# Side-chain swaps in a minibinder against maltose O-acetyltransferase

The target is maltose O-acetyltransferase.

Target sequence: MSSQFEQLGNKVLLRRPLNVVGAGNMRIGDASTVGKGSTLSAWKTTGLAMKGLIIGHDTHIGEYAHITCAHHIVIGNHVLTGRWITITDNAHGEYTAAMLECPPIDRPITSKGAVIIGDKVWLGDKVTILSGVTIGDQAIVGANAVVTSDVPSRAIVAGNPARIIKVLED

Starting binder sequence: SEEELDRKAREFVRNIRSAEGSPEAAALLRELFESLGISVSDKDIEGLAELMLIQRAMLDEEDFFSFAREFIRFFISLRASQ

Predicted starting complex, target first:
Amino acid sequence: MSSQFEQLGNKVLLRRPLNVVGAGNMRIGDASTVGKGSTLSAWKTTGLAMKGLIIGHDTHIGEYAHITCAHHIVIGNHVLTGRWITITDNAHGEYTAAMLECPPIDRPITSKGAVIIGDKVWLGDKVTILSGVTIGDQAIVGANAVVTSDVPSRAIVAGNPARIIKVLED
Amino acid sequence: SEEELDRKAREFVRNIRSAEGSPEAAALLRELFESLGISVSDKDIEGLAELMLIQRAMLDEEDFFSFAREFIRFFISLRASQ
């Protein structure tokens, strides 16, 4: 497993069972962890440019995470996530009237852009981060939140869809 | 220590269970941060108190305890990294 990654830092802990698809498109920094039962995918599917899944150093991904990259996902340093998180830069199709006549599984996979998560971010349990979202440094995302829009640095967000509760002072 | 973290979280969850709104939650949260030696502005306390009340309403008791415990761990870790 370790020899298949584009880059795997020192003291990285990948807890088993772990499903990894496309490790050659993944970089994981020193001292980071991925909890058991997780899935990491970085697979070129529909002509999207594959820039890869990048996880920084000292970042701790919880158990049963699903991180699915079709284009680009960056998770910074000193990030802490809860269990059962979902981070994806893609989805099946657009929701147009014409597309809705097509079964979801047959719709082409699309992306609204990269997902970028900054440093020292805390994601609670069961958080979902959707395509094209940037989460600034030191943001806090409450448990069960669904993040559909950018989160400023030092912001506290919660809910589905996530809304800004407050931006913390420096 | 992990034992102190658990104790702080259990106490906080017990006390906030009966808080009626943001002022009470903010007061409890201020006491928690003071006991941890963490300095947080009154404005930031208000936002964090709102988060705690939202999470209390959304999570069952076990999950809220887990959230509170990790909340404390996160702020301790953030202080140490400064």
């Amino acid at each position: 497993m370790s020899s298949q990654f584009e880059q795997l830092g020192n003291k990285v802990l990948l807890r088993r069972p772990l499903n990894v698809v496309g490790a050659g498109n993944m970089r994981i920094g020193d001292a980071s962890t991925v909890g058991k039962g997780s899935t990491l995918s970085a697979w070129k599917t529909t002509g999207l440019a594959m820039k890869g899944l990048i996880i920084g150093h000292d970042t701790h991904i919880g158990e049963y995470a699903h991180i699915t990259c079709a284009h680009h996902i960056v998770i910074g340093n000193h990030v802490l996530t809860g269990r059962w998180i979902t981070i994806t830069d893609n989805a099946h199709g657009e929701y147009t009237a014409a597309m809705l006549e097509c079964p979801p599984i047959d719709r082409p996979i699309t992306s609204k852009g990269a997902v970028i998560i900054g440093d020292k971010v805390w994601l609670g349990d069961k958080v979902t981060i959707l395509s094209g979202v940037t989460i600034g440094d030191q943001a806090i995302v409450g448990a069960n939140a669904v993040v559909t829009s950018d989160v400023p640095s030092r912001a506290i967000v919660a809910g589905n869809p996530a809304r800004i509760i407050k931006v913390l002072e420096d | 220590s992990e034992e102190e973290l658990d104790r702080k979280a259990r106490e906080f969850v017990r006390n906030i269970r009966s808080a009626e709104g943001s002022p009470e939650a903010a007061a409890l949260l201020r006491e928690l941060f003071e006991s941890l030696g963490i300095s947080v502005s009154d404005k930031d306390i208000e936002g964090l108190a709102e988060l705690m009340l939202i999470q209390r309403a959304m999570l069952d008791e076990e999950d809220f305890f887990s959230f509170a415990r990790e909340f404390i761990r996160f702020f301790i870790s953030l202080r140490a990294s400064q």

Nothing here is measured; every structure and every effect on binding is a computed prediction.

## Candidate 1: L48→M + F74→G

In the starting binder, L48 on helix 3 rests against the target's I156, and F74 on helix 4 lies across the target's K120, W122 and I140. Predicted binding by the L48→M + F74→G variant trails that of the starting design, which remains the running best.

The variant cannot be placed reliably on the target, so its contacts are unknown. Glycine removes an aromatic ring and tends to loosen a helix, a plausible cause, but the methionine may also contribute.

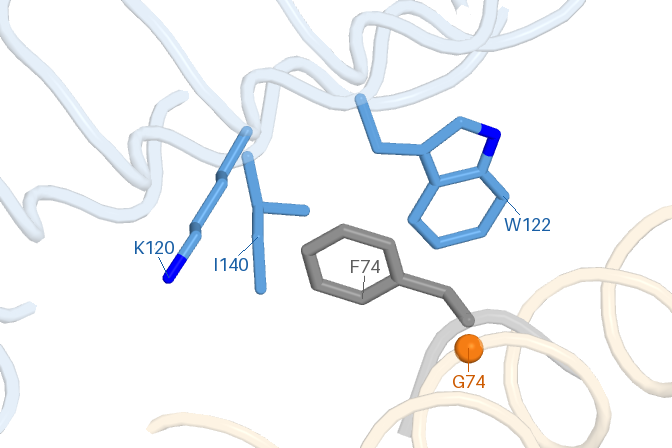
F74→G, with the variant laid onto the earlier design's pose, showing the old side chain in gray, the new residue in orange and target residues K120, W122 and I140 in blue. Only one of the repeated predictions is pictured each time, with dashes for its possible hydrogen bonds; only those that persist from model to model count as bonds in the text.

## Candidate 2: E70→Q

The binder's E70, on helix 4, leans on the target's W122. Introduced into this binder, E70→Q is predicted to be a large improvement for binding, and the variant becomes the running best.

Q70 stays against W122 and now hydrogen-bonds to it and to the target's D125. Elsewhere, binder S66 gains a hydrogen bond to D125, and binder M58 meets target N144. The likely reason is that a neutral amide can donate a hydrogen bond to aspartate, whereas the similarly sized glutamate would repel it.

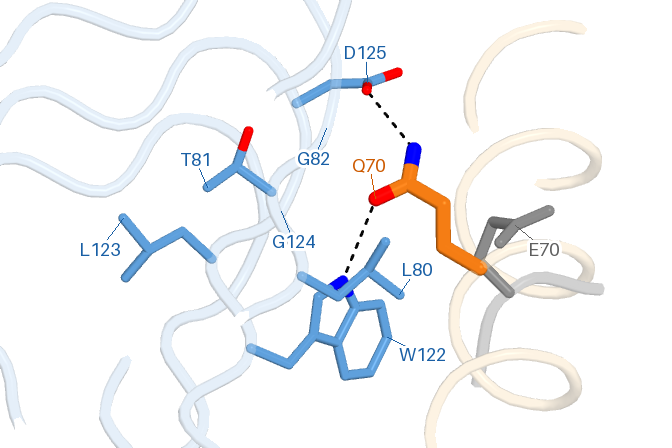
E70→Q, shown with target residues including L80, W122 and D125.

## Candidate 3: L59→A

L59, in the binder's loop between helices 3 and 4, touches the target's A143. In this model, L59→A appears to leave the binder worse at binding the target, so leucine stays.

A59 holds no lasting contact with the target. Binder L51 also parts from target I165, and binder F67 from target G142. A methyl group is probably too short to reach A143, and losing that support may unsettle the neighboring helices.

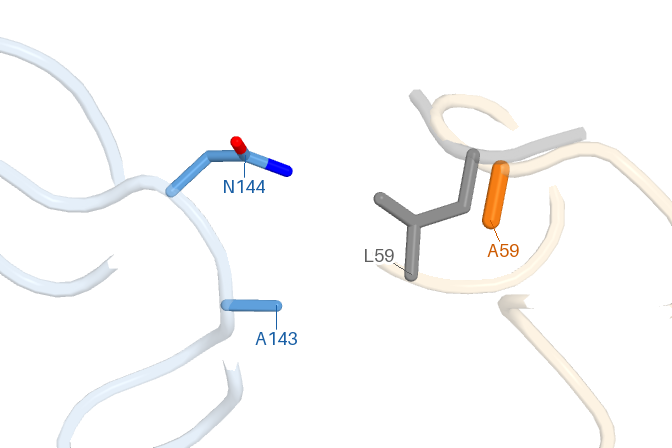
L59→A beside the target's A143 and N144.

## Candidate 4: Q55→E

On binder helix 3, Q55 sits against the target's G142 and A143 and hydrogen-bonds to the A143 backbone. Computed binding by the Q55→E variant resembles that of the running best, and the swap is not kept.

E55 preserves those interactions, although binder K43 no longer lies against target E169. This spot seems to tolerate either an amide or a carboxylate of the same shape.

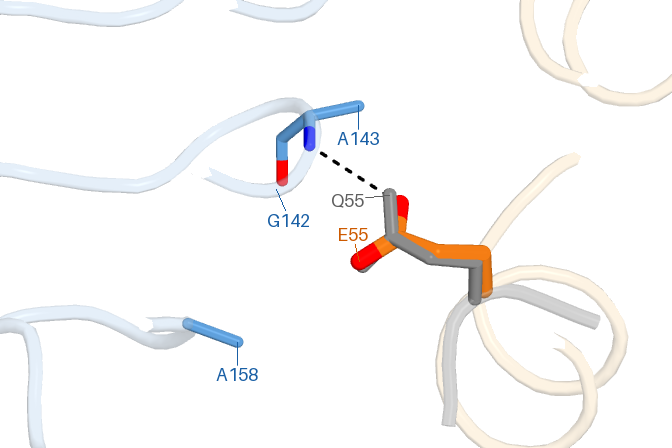
Q55→E with the target's G142, A143 and A158.

## Candidate 5: Q70→R

The binder's Q70 rests on target W122 and hydrogen-bonds to W122 and D125. Introducing Q70→R is predicted to be a large setback for binding, and glutamine remains.

No dependable bound arrangement emerges. Arginine might look like a natural partner for D125, but its longer chain and broad charged tip may not fit where the amide does.

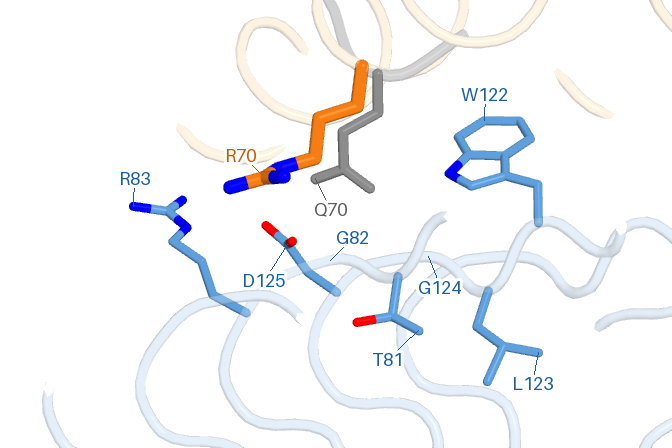
Q70→R among target residues including R83, W122 and D125.

## Candidate 6: F74→W

In the running best, binder F74 contacts the target's L80, K120, V121, W122 and I140. F74→W appears to leave the modelled binder worse at binding the target, and it is set aside.

W74 keeps the other neighbors but loses I140. Binder R73 separates from target L80, while binder D44 gains a hydrogen bond to the backbone of target D170. The larger indole may be unable to settle toward I140 as a six-membered ring does.

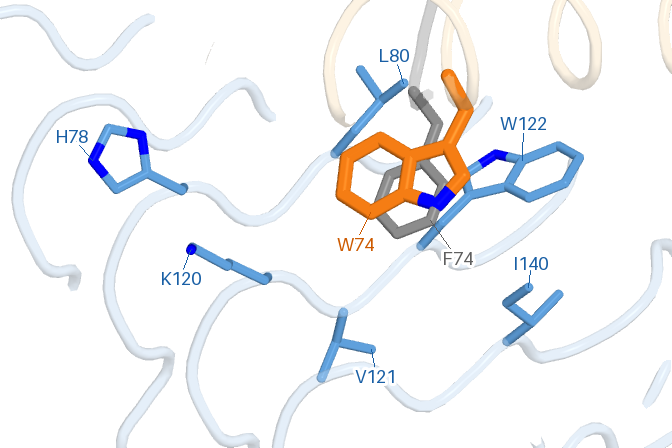
F74→W with the target's H78, L80, K120, V121, W122 and I140.

## Candidate 7: L59→I + Q70→L

Binder L59 touches target A143, and binder Q70 hydrogen-bonds to target W122 and D125. Predicted binding by the L59→I + Q70→L variant falls far behind that of the running best. Neither swap is carried forward.

The variant's position on the target is too uncertain to read contacts from. A leucine side chain cannot replace the amide's hydrogen bonds, which is a likely cost, but its effect cannot be separated from that of the loop swap.

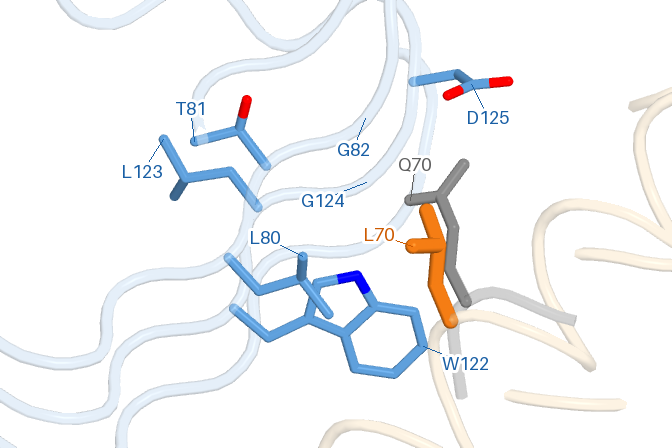
Q70→L, shown with target residues including L80, W122 and D125.

## Candidate 8: I54→F

I54, on binder helix 3, lies against the target's I165. Introduced into this binder, I54→F is expected to be a neutral change for binding, and the running best keeps isoleucine.

F54 leaves I165 for the target's A158 and G159, and binder M58 loses touch with target N144. The ring seems to trade one small patch of surface for another without a net gain.

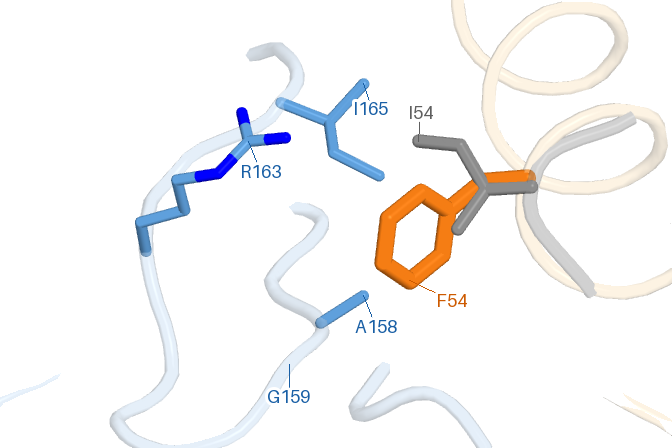
I54→F near the target's A158, G159, R163 and I165.

## Candidate 9: F75→V

The binder's F75, on helix 4, presses against the target's I140. In this model, F75→V appears to leave the binder much worse at binding the target, so phenylalanine stays.

V75 makes no consistent target contact, and a new hydrogen bond from binder Q70 to the backbone of target G82 does not make up the difference. Valine is hydrophobic too, but it probably lacks the reach to cover I140. Its branching close to the backbone also suits a helix poorly.

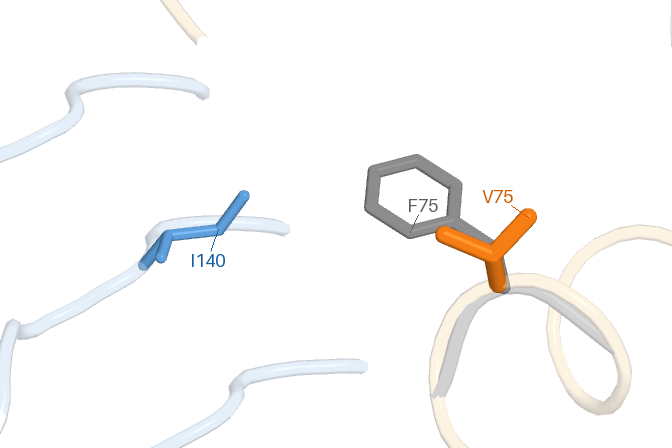
F75→V beside the target's I140.

## Candidate 10: L48→V

Binder L48 sits on the target's I156. Modelled binding by the L48→V variant trails that of the running best by a wide margin, and the swap is dropped.

V48 only grazes I156, and binder F67 loses contact with target G142. Shortening the side chain likely opens a gap in the hydrophobic seam between helix 3 and this target strand.

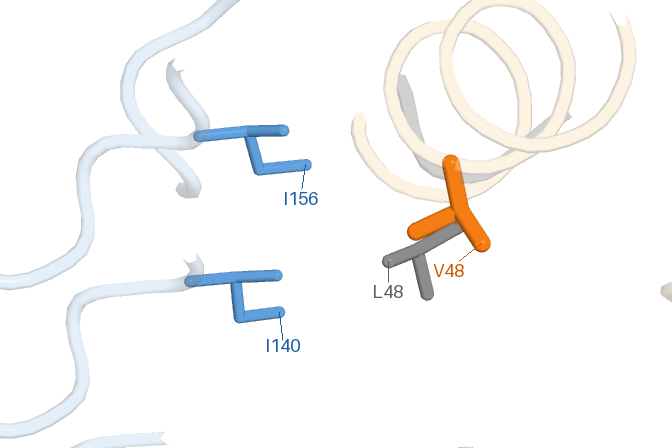
L48→V with the target's I140 and I156.

## Candidate 11: S41→Y

S41, in the binder loop before helix 3, only brushes the target's E169. Introduced here, S41→Y is a predicted setback for binding, and serine is retained.

Y41 makes fuller contact with E169, so the contacts do not explain the result. One possibility is that covering a charged loop residue with a ring costs it favorable interactions with water.

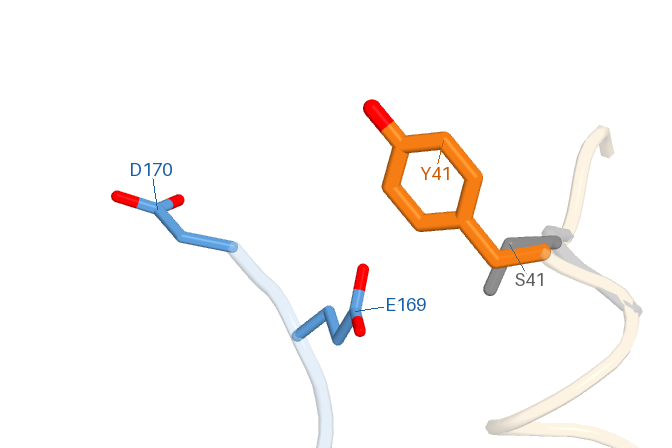
S41→Y next to the target's E169 and D170.

## Candidate 12: S81→L

S81, near the end of binder helix 4, makes only glancing contact with the target's H78 and K120. In this model, S81→L appears to leave the binder better at binding the target. It joins E70→Q in the running best.

L81 settles against H78 and K120, and binder D44 gains a hydrogen bond to the backbone of target D170. The histidine ring and the lysine's carbon chain probably offer a surface that leucine can cover and serine cannot. Leucine also favors a helix more than serine does.

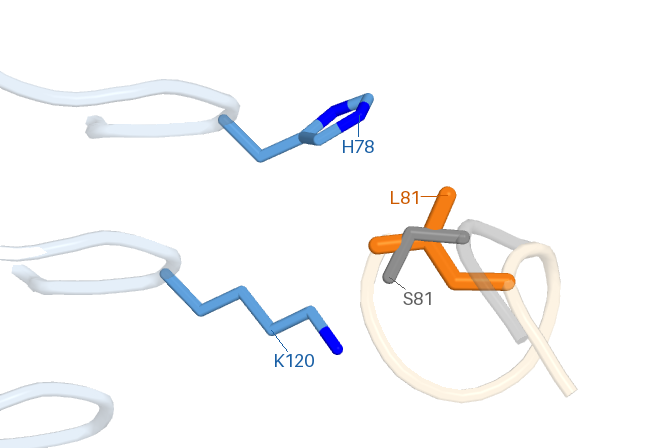
S81→L with the target's H78 and K120.

## Candidate 13: F74→Y + S77→M

On binder helix 4, F74 contacts the target's L80, K120, V121, W122 and I140, while S77 has no stable partner on the target. Predicted binding by the F74→Y + S77→M variant surpasses that of the running best, and both swaps are carried forward.

Y74 gives up L80 and V121, keeps K120, W122 and I140, and adds a hydrogen bond to the K120 backbone. M77 reaches target H78 and K120, one helical turn from binder L81. Unlike tryptophan, tyrosine supplies a polar group while staying on I140, and methionine plausibly extends the nonpolar cover. Either swap or both could account for the gain.

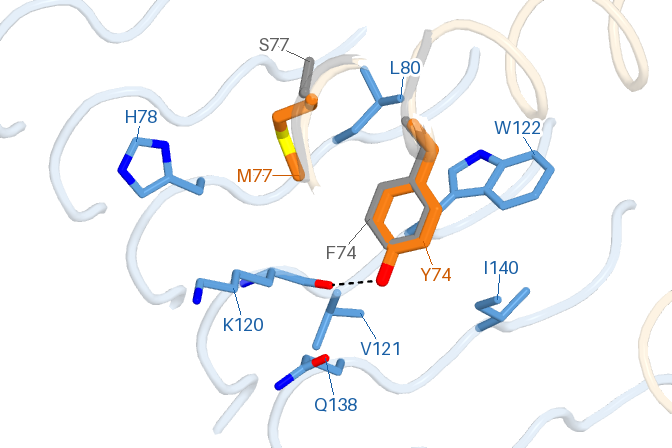
F74→Y + S77→M among target residues including H78, K120, W122 and I140.

## Candidate 14: Q70→V + F71→V

The binder's Q70 and F71 both lie against target W122, and Q70 hydrogen-bonds to it and to target D125. Introduced together, Q70→V + F71→V is computed to be a large setback for binding. The running best is unchanged.

Both valines still touch W122, and V70 also meets target L80, but the amide's hydrogen bonds are gone. Binder D44 loses its bond to the target's D170 backbone, binder S66 its bond to target R83, and binder M58 its contact with target N144. Lost polar pairing, a missing ring and adjacent valines in a helix could each contribute.

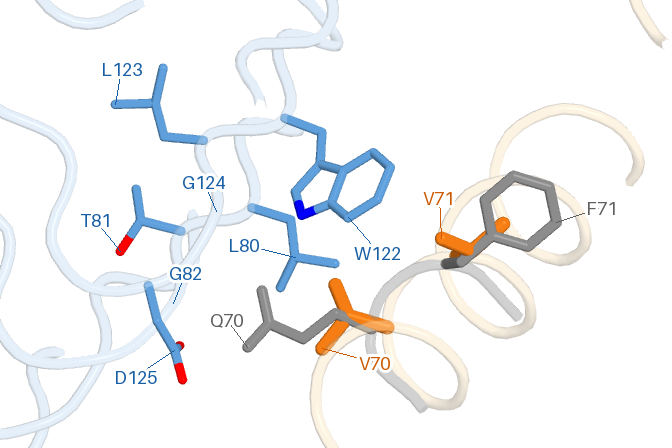
Q70→V + F71→V, shown with target residues including L80, W122 and D125.

## Candidate 15: Q70→H

Binder Q70 links the target's W122 and D125 through hydrogen bonds. In this model, Q70→H appears to leave the binder worse at binding the target, so glutamine is kept.

H70 rests against target L80 and W122 without forming those bonds. Histidine is polar, but its rigid ring probably cannot aim its nitrogens as the flexible glutamine aims its amide.

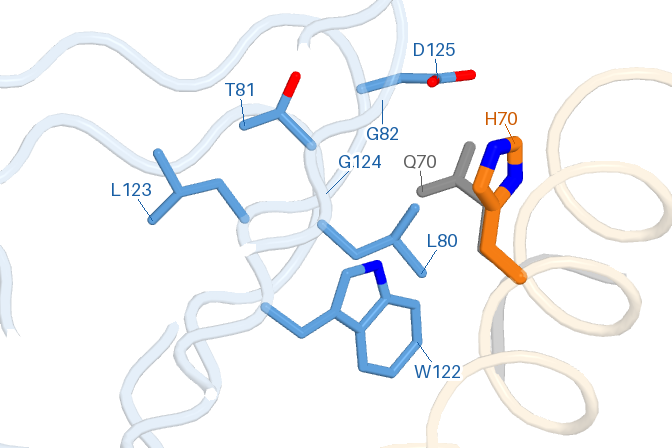
Q70→H with target residues including L80, G82, W122 and D125.

## The resulting design

The best design overall is candidate 13, which carries E70→Q + F74→Y + S77→M + S81→L. It is predicted to bind far better than the starting design, and its interface is modelled with confidence.

Final binder sequence: SEEELDRKAREFVRNIRSAEGSPEAAALLRELFESLGISVSDKDIEGLAELMLIQRAMLDEEDFFSFARQFIRYFIMLRALQ

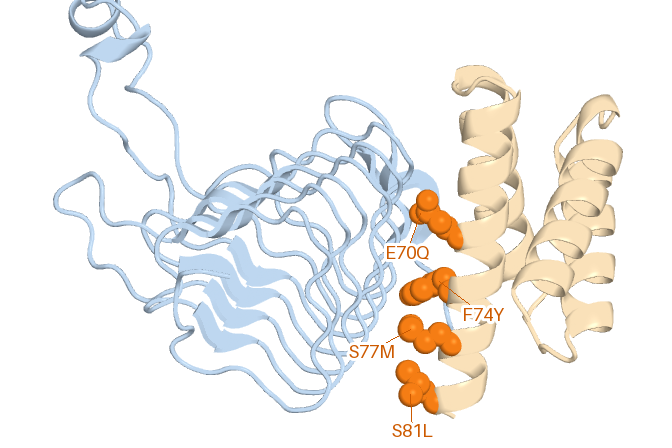
The whole final complex, with the target in pale blue, the binder in pale orange and the side chains that differ from the start as orange spheres.

## What this target wants from a binder

The predictions most clearly favor glutamine at binder position 70, where a neutral amide pairs with the target's W122 and D125. Glutamate, arginine and histidine all fare worse, as do the double swaps that put leucine or valine there.

They also favor hydrophobic side chains long enough to reach their partners: binder L48 on target I156, binder F75 on target I140 and binder L59 on target A143. At binder position 74, a six-membered aromatic ring that stays on I140 appears preferable to tryptophan. Further along helix 4, leucine at 81 helps cover the target's H78 and K120, and tyrosine at 74 together with methionine at 77 improves predicted binding again.

Around these positions, the final model has binder F67 and F71 against target W122, with salt bridges from binder K43 to target E169 and from binder D63 to target K126, though none of these is tested alone. Binder position 54 tolerates phenylalanine and 55 tolerates glutamate, without benefit. The predictions argue against shortening the hydrophobic anchors, putting a charge at position 70, or assuming that a bigger side chain, such as tyrosine at 41, helps simply because it touches more of the target.